# Antibody Fv variants against an IF-2 N-terminal domain-containing protein

Target, a translation initiation factor IF-2 N-terminal domain-containing protein from Thermomonosporaceae: MTMRIYQLAKELDVETRVVLNTMYELGLFIRSAASSITPEEEKQIREELHVIRDKGQGSRRRLSTG

Starting Fv: VH: QVQLVQSGAEVKKPGASVKVSCKASGYTFTGYQAHWVRQAPGQGLEWMGRIVPKNGITKYAPRLQDRVTMTRDTSTSTVYMELSSLRSEDTAVYYCARISSDPPGYWGQGTTVTVSS VL: DVVMTQSPLSLPVTLGQPASISCKSSQSIDKDLGFTMLNWFQQRPGQSPRRLIYEASKRASGVPDRFSGSGSGTDFTLKISRVEAEDVGVYYCMQNSFEGDTFGQGTRLEIK

Predicted structure:
């Protein structure tokens, strides 16, 4: 089963809009939060998010990547 | 501190091209999109396009996509906008900006491009 | 291309009175993503623009609480509860989407 954007957000304990904003900033095209993402896209999103599960509880969080 | 420093003013003739540079500092260059926005004298803001520095992916405004090219050099933390086949209507201040996700937005100082026949 | 249409284009306001600026999009900008990428920018005379509102209704850090945004779908509003002298300038709505970004034409706010 392919990973969907909302499933990734749940796994990372962030709001779905954090994942969507990350994809927008990466230039990755999507149609909705229910869209599937490729393993390559998933890896890029995970790298950008630097996930902190304790802080993903409904607040939008600015993403910082090196 | 976040800074976006643009190249200097340009005077061009119709039919020429212009390439404006924007050097970023004070943040992780590859972590944020760069936008190009222009403003003709007395007019509103016009979005020209954006580039993702990490991967070079671009999106251009449909009105300009035949004439605009955006590139970046990650080794110098610099984005570029090139506009070809210049017309008098392209006379404007050209801004680079980091504006898409997080407030506050950061804008370069602007580059005046004058196209005179 | 999503067209953003602002009204009014010119807005003279008495100091201390409220102001309201409308922005309408040619397409819904919140239907598929569960949030609205709609911004309001202020450009004071001689300055670069600054962001006032993001996600239709969220105030950017350092923006006075007299500024508020509302709306969804195609209809959005920026309100200033009591206009102050420093509010003079041009206000722009902007949509961000995966297919491209666009600004409204701008609304010039002046003290009359």
């Amino acid at each position: 089963m392919t990973m969907r954007i909302y499933q990734l957000a749940k796994e990372l304990d962030v709001e779905t809009r954090v994942v969507l904003n990350t994809m927008y900033e990466l230039g990755l095209f999507i149609r909705s939060a229910a869209s599937s993402i490729t393993p390559e896209e998933e890896k890029q999103i995970r790298e950008e998010l630097h996930v902190i599960r304790d802080k993903g509880q409904g607040s939008r969080r600015r993403l910082s990547t090196g | 501190q976040v800074q976006l420093v643009q190249s200097g003013a340009e005077v061009k003739k119709p039919g020429a091209s212009v390439k404006v540079s924007c050097k970023a500092s004070g943040y992780t260059f590859t972590g944020y999109q760069a936008h190009w926005v222009r403003q003709a004298p007395g007019q509103g803001l016009e979005w020209m396009g954006r580039i993702v520095p990490k991967n070079g992916i671009t999106k251009y405004a449909p009105r300009l996509q035949d004439r605009v090219t955006m590139t970046r050099d990650t080794s110098t933390s610099t984005v570029y906008m090139e506009l070809s086949s210049l017309r008098s209507e392209d006379t404007a201040v050209y801004y680079c900006a980091r504006i898409s996700s997080d407030p506050p937005g950061y804008w370069g100082q602007g580059t005046t491009v004058t196209v005179s026949s | 291309d999503v067209v953003m249409t602002q009204s009014p284009l010119s807005l003279p306001v008495t100091l201390g009175q409220p102001a309201s600026i409308s922005c309408k999009s040619s397409q819904s900008i919140d239907k598929d993503l569960g949030f609205t990428m709609l911004n309001w920018f202020q450009q004071r005379p001689g300055q670069s623009p600054r962001r006032l509102i993001y996600e239709a209704s969220k105030r950017a850090s350092g923006v006075p609480d007299r500024f508020s945004g509302s709306g969804s779908g195609t209809d959005f509003t920026l309100k200033i509860s009591r206009v102050e002298a420093e509010d003079v300038g041009v206000y722009y709505c902007m949509q961000n989407s995966f297919e491209g970004d666009t600004f409204g034409q701008g609304t010039r706010l002046e003290i009359k």

The site centres on a target helix bearing Arg17, Leu20, Tyr24, Glu25 and Leu26, with the following loop and Glu48 of another helix. VH covers Glu25, Leu26 and Glu48, VL covers Arg17, Leu20 and much of the loop, and both meet at Tyr24.

All structures and binding effects described here come from computation, not experiment. Numbering is sequential along each chain, and antibody residues are marked VH or VL. Each design is compared with the parent sequence, meaning the best one so far.

## The heavy-chain loops at target Glu25 and Glu48

Design 1, VH Lys54→His/Ser100→Lys, replaces a salt-bridge partner of target Glu48 and a hydrogen-bond partner of Glu25. It ranks lower and is set aside. The model cannot place it reliably, so contacts offer no explanation.

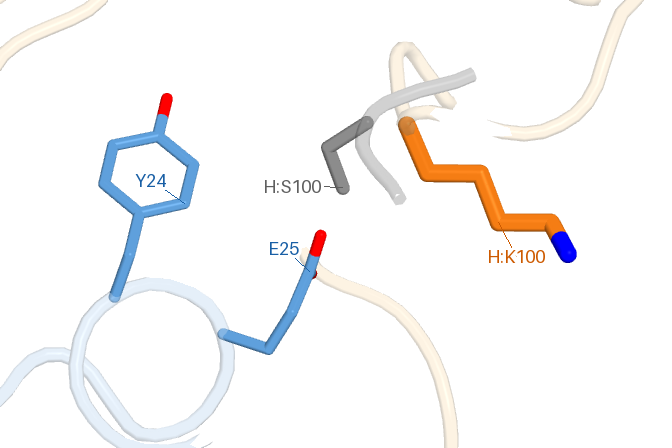
VH Ser100→Lys near target Tyr24 and Glu25, with the old side chain gray, the new one orange and target residues blue. In every panel, a dashed line is a polar contact in that particular model; the text goes by what most predictions agree on, which may be fewer bonds.

Design 2 is VH Gly31→Ser/Ser101→Pro. The glycine grazes target Glu48, while the original serine hydrogen-bonds to Glu25 through both backbone and side chain. Predicted affinity rises, and this becomes the parent sequence. In a shifted pose, VH Ser31 hydrogen-bonds to Glu48, VH Pro101 rests against Asn21 and Tyr24, and VH Asp102 engages Arg17 and Asn21. These gains, perhaps with a stiffer CDR-H3, may outweigh the lost bonds, though neither mutation can be credited alone.

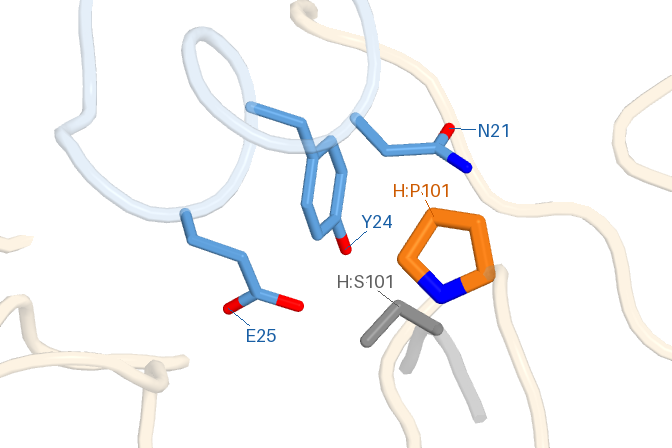
VH Ser101→Pro with target Asn21, Tyr24 and Glu25, the old binder superimposed on the new pose.

## The light-chain contacts and the CDR-H1 edge

Design 3, VL Asp32→Asn, neutralizes a residue that skims target Arg31, Ser32 and Ala33. Predicted affinity is essentially unchanged, and the aspartate stays. Asparagine only brushes Ser32, suggesting that this charge matters little.

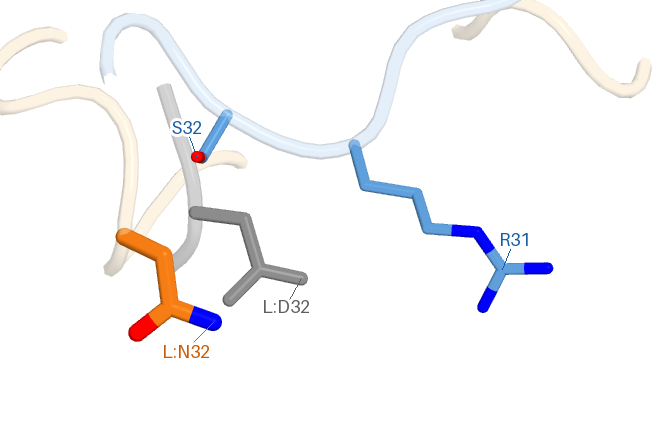
VL Asp32→Asn beside target Arg31 and Ser32.

In design 4, VL Met37→Leu/Phe98→Leu, the methionine lightly contacts target Asn21 and Tyr24, and the phenylalanine lies against Met23, Tyr24, Phe29 and Ile30. The design ranks level with the parent sequence and is not kept. VL Leu37 makes no lasting contact, and Tyr24 loses hydrogen bonds to VH Arg50 and VL Asn96. VL Leu98 still covers Phe29 and Ile30, which may be enough hydrophobic contact.

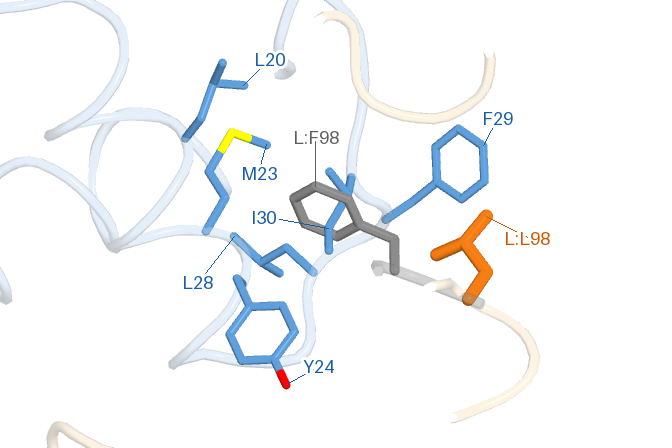
VL Phe98→Leu among target Met23, Tyr24, Phe29 and Ile30.

Design 5, VH Gly26→Asp/Thr28→Val, changes a glycine outside the interface and a threonine just within reach of target Val51 and Lys55. By the model it is about as likely to bind, and neither mutation is retained. VH Val28 leans on Lys55 while VH Asp26 finds no partner, consistent with a tolerant edge.

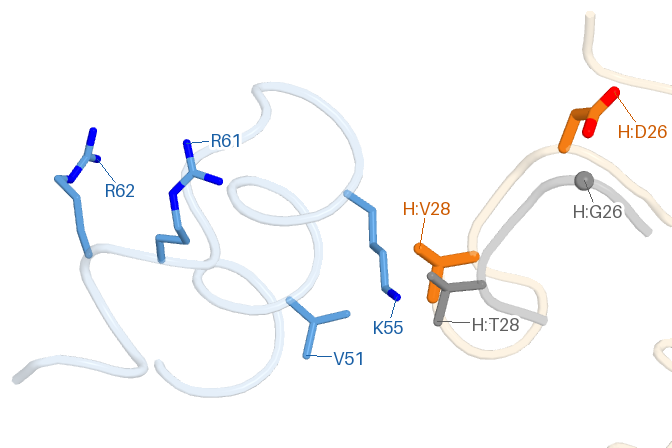
VH Gly26→Asp/Thr28→Val with target Val51, Lys55, Arg61 and Arg62.

## Along the target helix

Design 6 combines VH Pro101→Gln/VL Leu33→Phe, where proline contacts target Asn21 and Tyr24 and leucine contacts Ile30. Predicted affinity holds steady, so the parent sequence stands. Glutamine keeps only Asn21, and some other VH contacts lapse, while phenylalanine adds Leu20. Gains in VL may offset losses in VH.

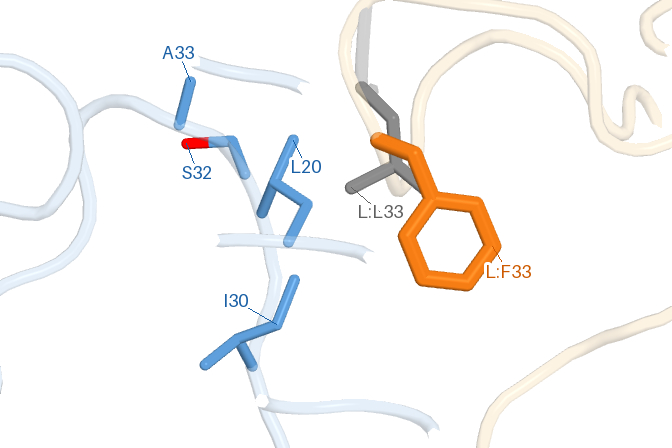
VL Leu33→Phe near target Leu20, Ile30 and Ser32.

Design 7 makes VH Ser100→Lys alone, replacing a hydroxyl bonded to target Glu25. It is predicted to destabilize the complex and is dropped. Despite its complementary charge, lysine hardly reaches Glu25, the pose moves, and hydrogen bonds to Asn21 and Tyr24 disappear. The position probably needs a short side chain, which may also bear on design 1.

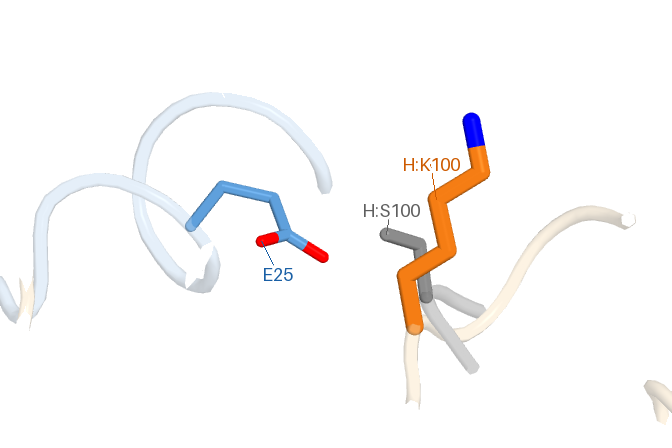
VH Ser100→Lys beside target Glu25.

Design 8, VH Gly26→Leu/VL Met37→Leu, revisits the non-contacting glycine and the methionine that grazes target Asn21 and Tyr24. It ranks about the same and is not adopted. VH Leu26 stays clear of the target, VL Leu37 skims Arg17, and VH Arg50 loses its bond to Tyr24. Neither mutated position seems to contribute much.

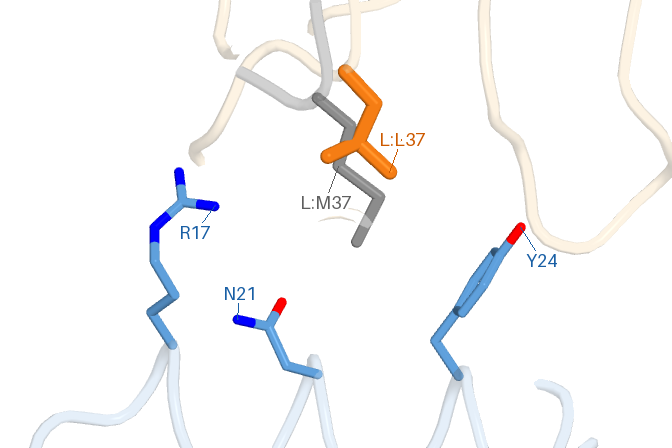
VL Met37→Leu with target Arg17, Asn21 and Tyr24.

## The charged flanks

Design 9 is VH Lys54→Gln/Asn55→Ile. The lysine forms a salt bridge with target Glu48, and the asparagine brushes Leu26. Predicted affinity falls sharply, and the parent sequence is kept. No dependable pose emerges. Loss of the charge pair is a plausible cause, as in design 1, but neither design isolates it.

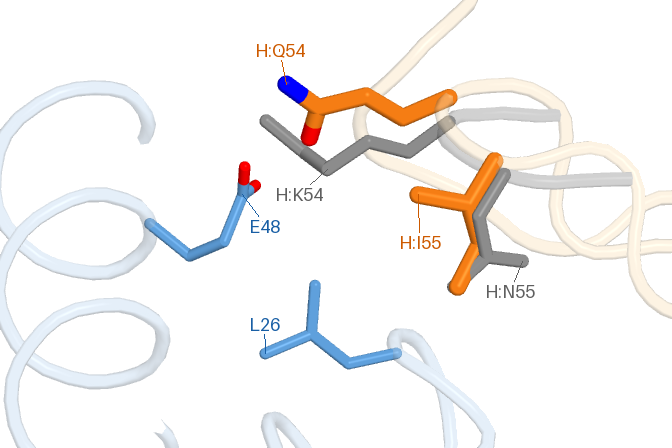
VH Lys54→Gln/Asn55→Ile overlaid on the earlier pose, with target Leu26 and Glu48.

Design 10, VH Asp102→Leu/VL Phe35→Asp, replaces an aspartate bonded to target Arg17 and Asn21 and a ring lying against Arg17 and Leu20. Expected affinity is comparable, and the pair is not carried forward. VL Asp35 now bridges to Arg17 while VH Leu102 contacts Asn21, so the relocated charge may compensate.

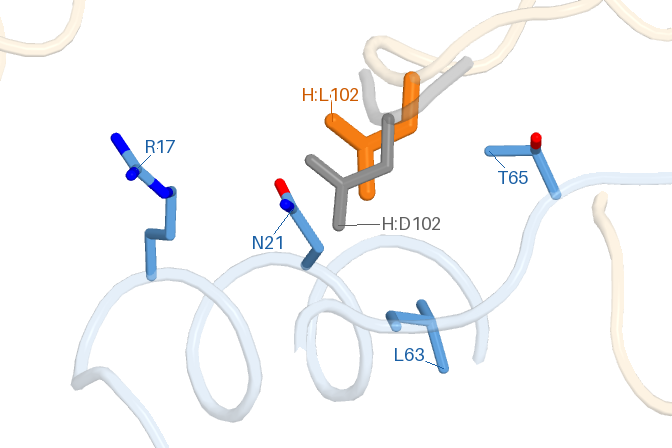
VH Asp102→Leu with target Arg17, Asn21, Leu63 and Thr65.

Design 11, VH Lys54→Arg, alters only the salt-bridge partner of target Glu48. It ranks alongside the parent sequence, which keeps lysine. Arginine preserves the bridge, suggesting that positive charge matters more here than exact shape.

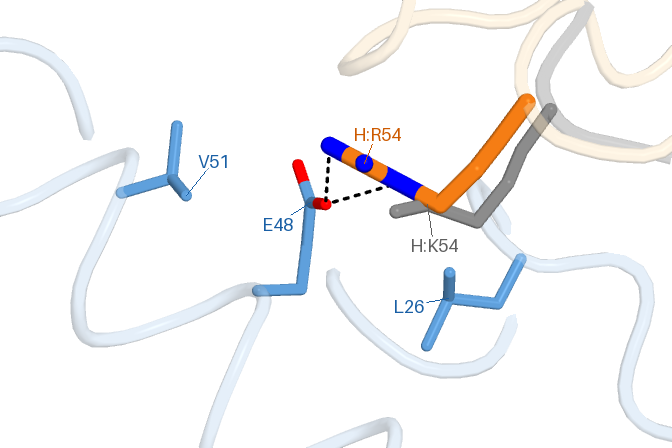
VH Lys54→Arg near target Leu26, Glu48 and Val51.

Design 12, VH Thr28→Gln, lengthens a side chain that skims target Val51 and Lys55. Predicted affinity stays much the same, and threonine remains. Glutamine meets both residues more fully, but such peripheral contact apparently adds little.

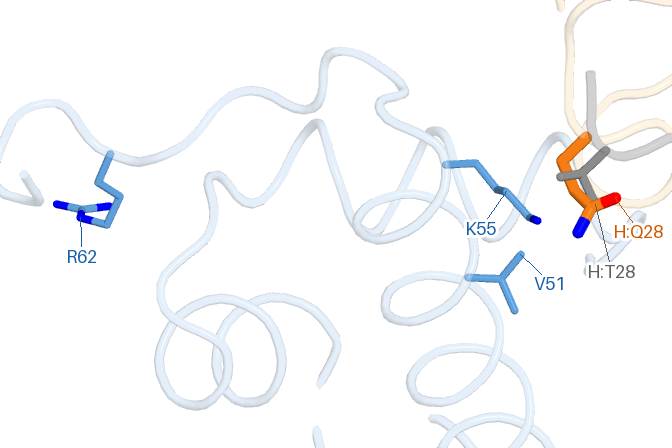
VH Thr28→Gln beside target Val51, Lys55 and Arg62.

## CDR-H3 and the surroundings of target Tyr24

Design 13 is VH Asp102→Ile/Pro103→Tyr. The aspartate pairs with target Arg17 and hydrogen-bonds to Asn21, while the proline has no persistent contact. The design is predicted to stabilize the complex and becomes the parent sequence. As the pose shifts, VH Ile102 contacts Val18, Asn21 and Thr65, and its backbone bonds to Asn21 and Gly66. VH Tyr103 lies against Asn21, Leu63 and Thr65. Together, the larger side chains probably bury enough surface to outweigh the lost salt bridge.

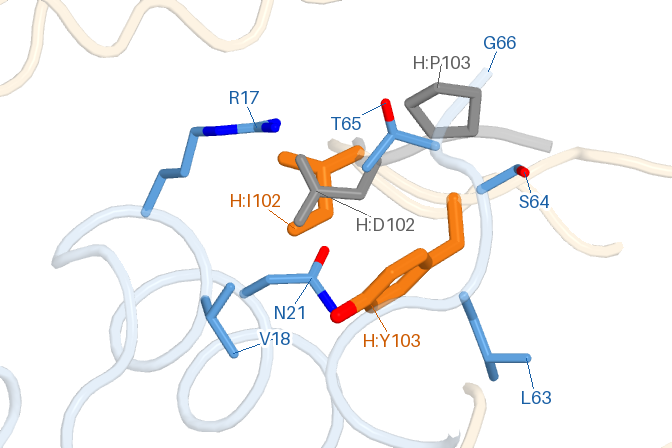
VH Asp102→Ile/Pro103→Tyr with target Arg17, Val18, Asn21 and Leu63 through Gly66.

Design 14, VH Gln33→Ala, trims a side chain that hydrogen-bonds to the backbone of target Tyr24 and rests on Glu25. The mutation is expected to enhance affinity and joins the parent sequence. Alanine retains the position's backbone bond to Glu25, VH Val52 gains contact with Glu25, and VL Asn96 regains its bond to Tyr24. Less bulk may let these neighbours settle against the helix.

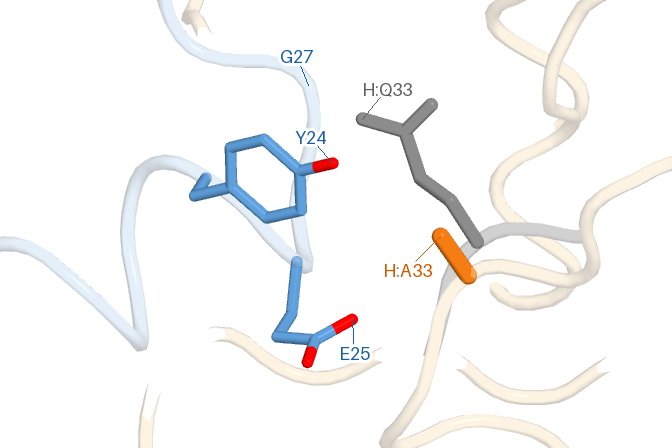
VH Gln33→Ala near target Tyr24, Glu25 and Gly27.

Design 15, VH Thr28→Ile/VL Asn96→Gln, changes residues now hydrogen-bonded to target Lys55 and Tyr24, respectively. The model finds it about equally likely to bind, leaving the parent sequence in place. Isoleucine contacts Val51 and Lys55, and glutamine preserves the bond to Tyr24, so the exchanges appear roughly equivalent.

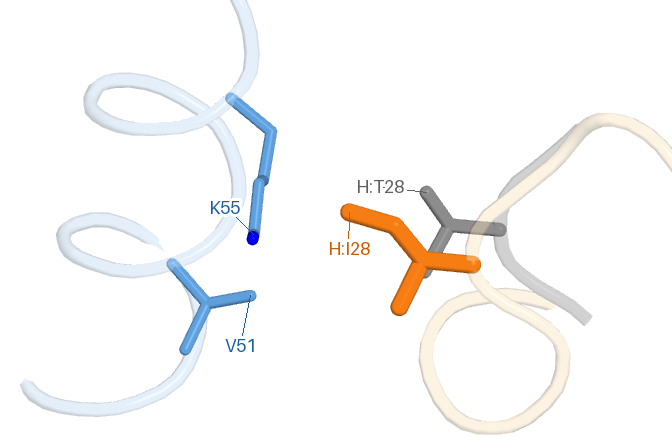
VH Thr28→Ile beside target Val51 and Lys55.

Design 16 is VH Ala33→Phe/Val52→Arg. The alanine backbone bonds to target Glu25, and the valine contacts Glu25 and Leu26. The pair is expected to reduce affinity and is discarded. Phenylalanine covers Tyr24 and Glu25 and arginine bridges to Glu48, but VH Asn55 and VL Asp32 lose hydrogen bonds to the target. The added bulk may disturb the surrounding fit.

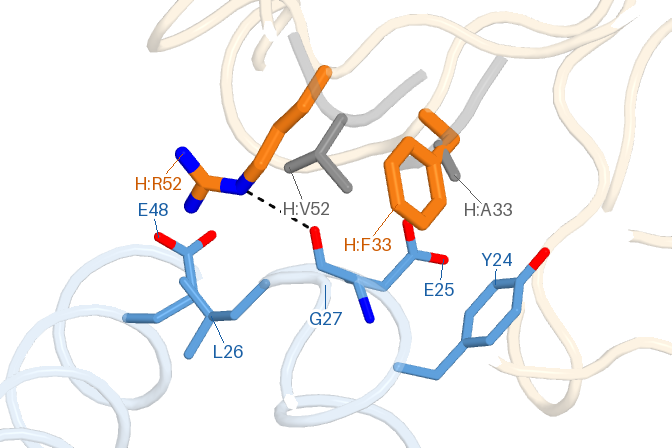
VH Ala33→Phe/Val52→Arg with target Tyr24, Glu25, Leu26 and Glu48.

## The interface as a whole

The best overall is design 14, carrying VH Gly31→Ser/Gln33→Ala/Ser101→Pro/Asp102→Ile/Pro103→Tyr with VL unchanged. It ranks far higher than the start, and its interface is predicted with moderate confidence.

Final Fv: VH: QVQLVQSGAEVKKPGASVKVSCKASGYTFTSYAAHWVRQAPGQGLEWMGRIVPKNGITKYAPRLQDRVTMTRDTSTSTVYMELSSLRSEDTAVYYCARISPIYPGYWGQGTTVTVSS VL: DVVMTQSPLSLPVTLGQPASISCKSSQSIDKDLGFTMLNWFQQRPGQSPRRLIYEASKRASGVPDRFSGSGSGTDFTLKISRVEAEDVGVYYCMQNSFEGDTFGQGTRLEIK

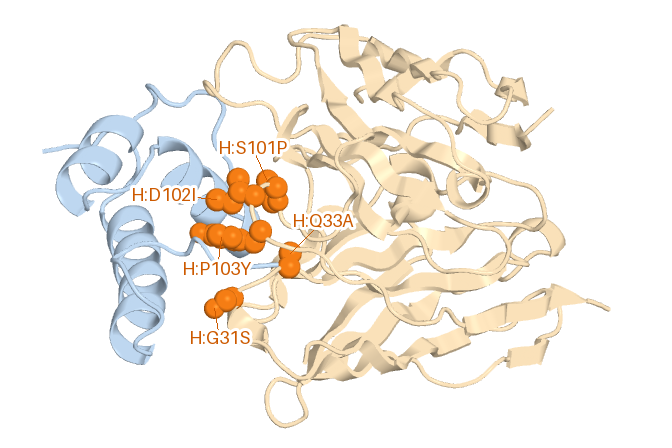
The final complex, with the target pale blue, the binder pale orange and side chains that differ from the start as orange spheres.

The predictions favor compact residues against the target helix: alanine at VH 33, serine at VH 100 to bond with Asn21 and Glu25, and proline at VH 101, though proline may not be essential. They favor hydrophobic and aromatic bulk at VH 102 and 103, covering target Val18, Asn21 and the C-terminal segment. Target Glu48 is suited by a positive charge at VH 54 and a hydroxyl at VH 31.

In the final model, VH Arg50, VL Asn96 and VL Asp101 hydrogen-bond to target Tyr24, while hydrophobic side chains at VL 33, 35 and 98 cover Leu20 and the nearby loop. VH 26, VH 28 and VL 37 tolerate the changes tried without predicted benefit. The predictions argue against lysine at VH 100, paired mutations that remove the charge at VH 54, and enlarging VH 33 and 52 together.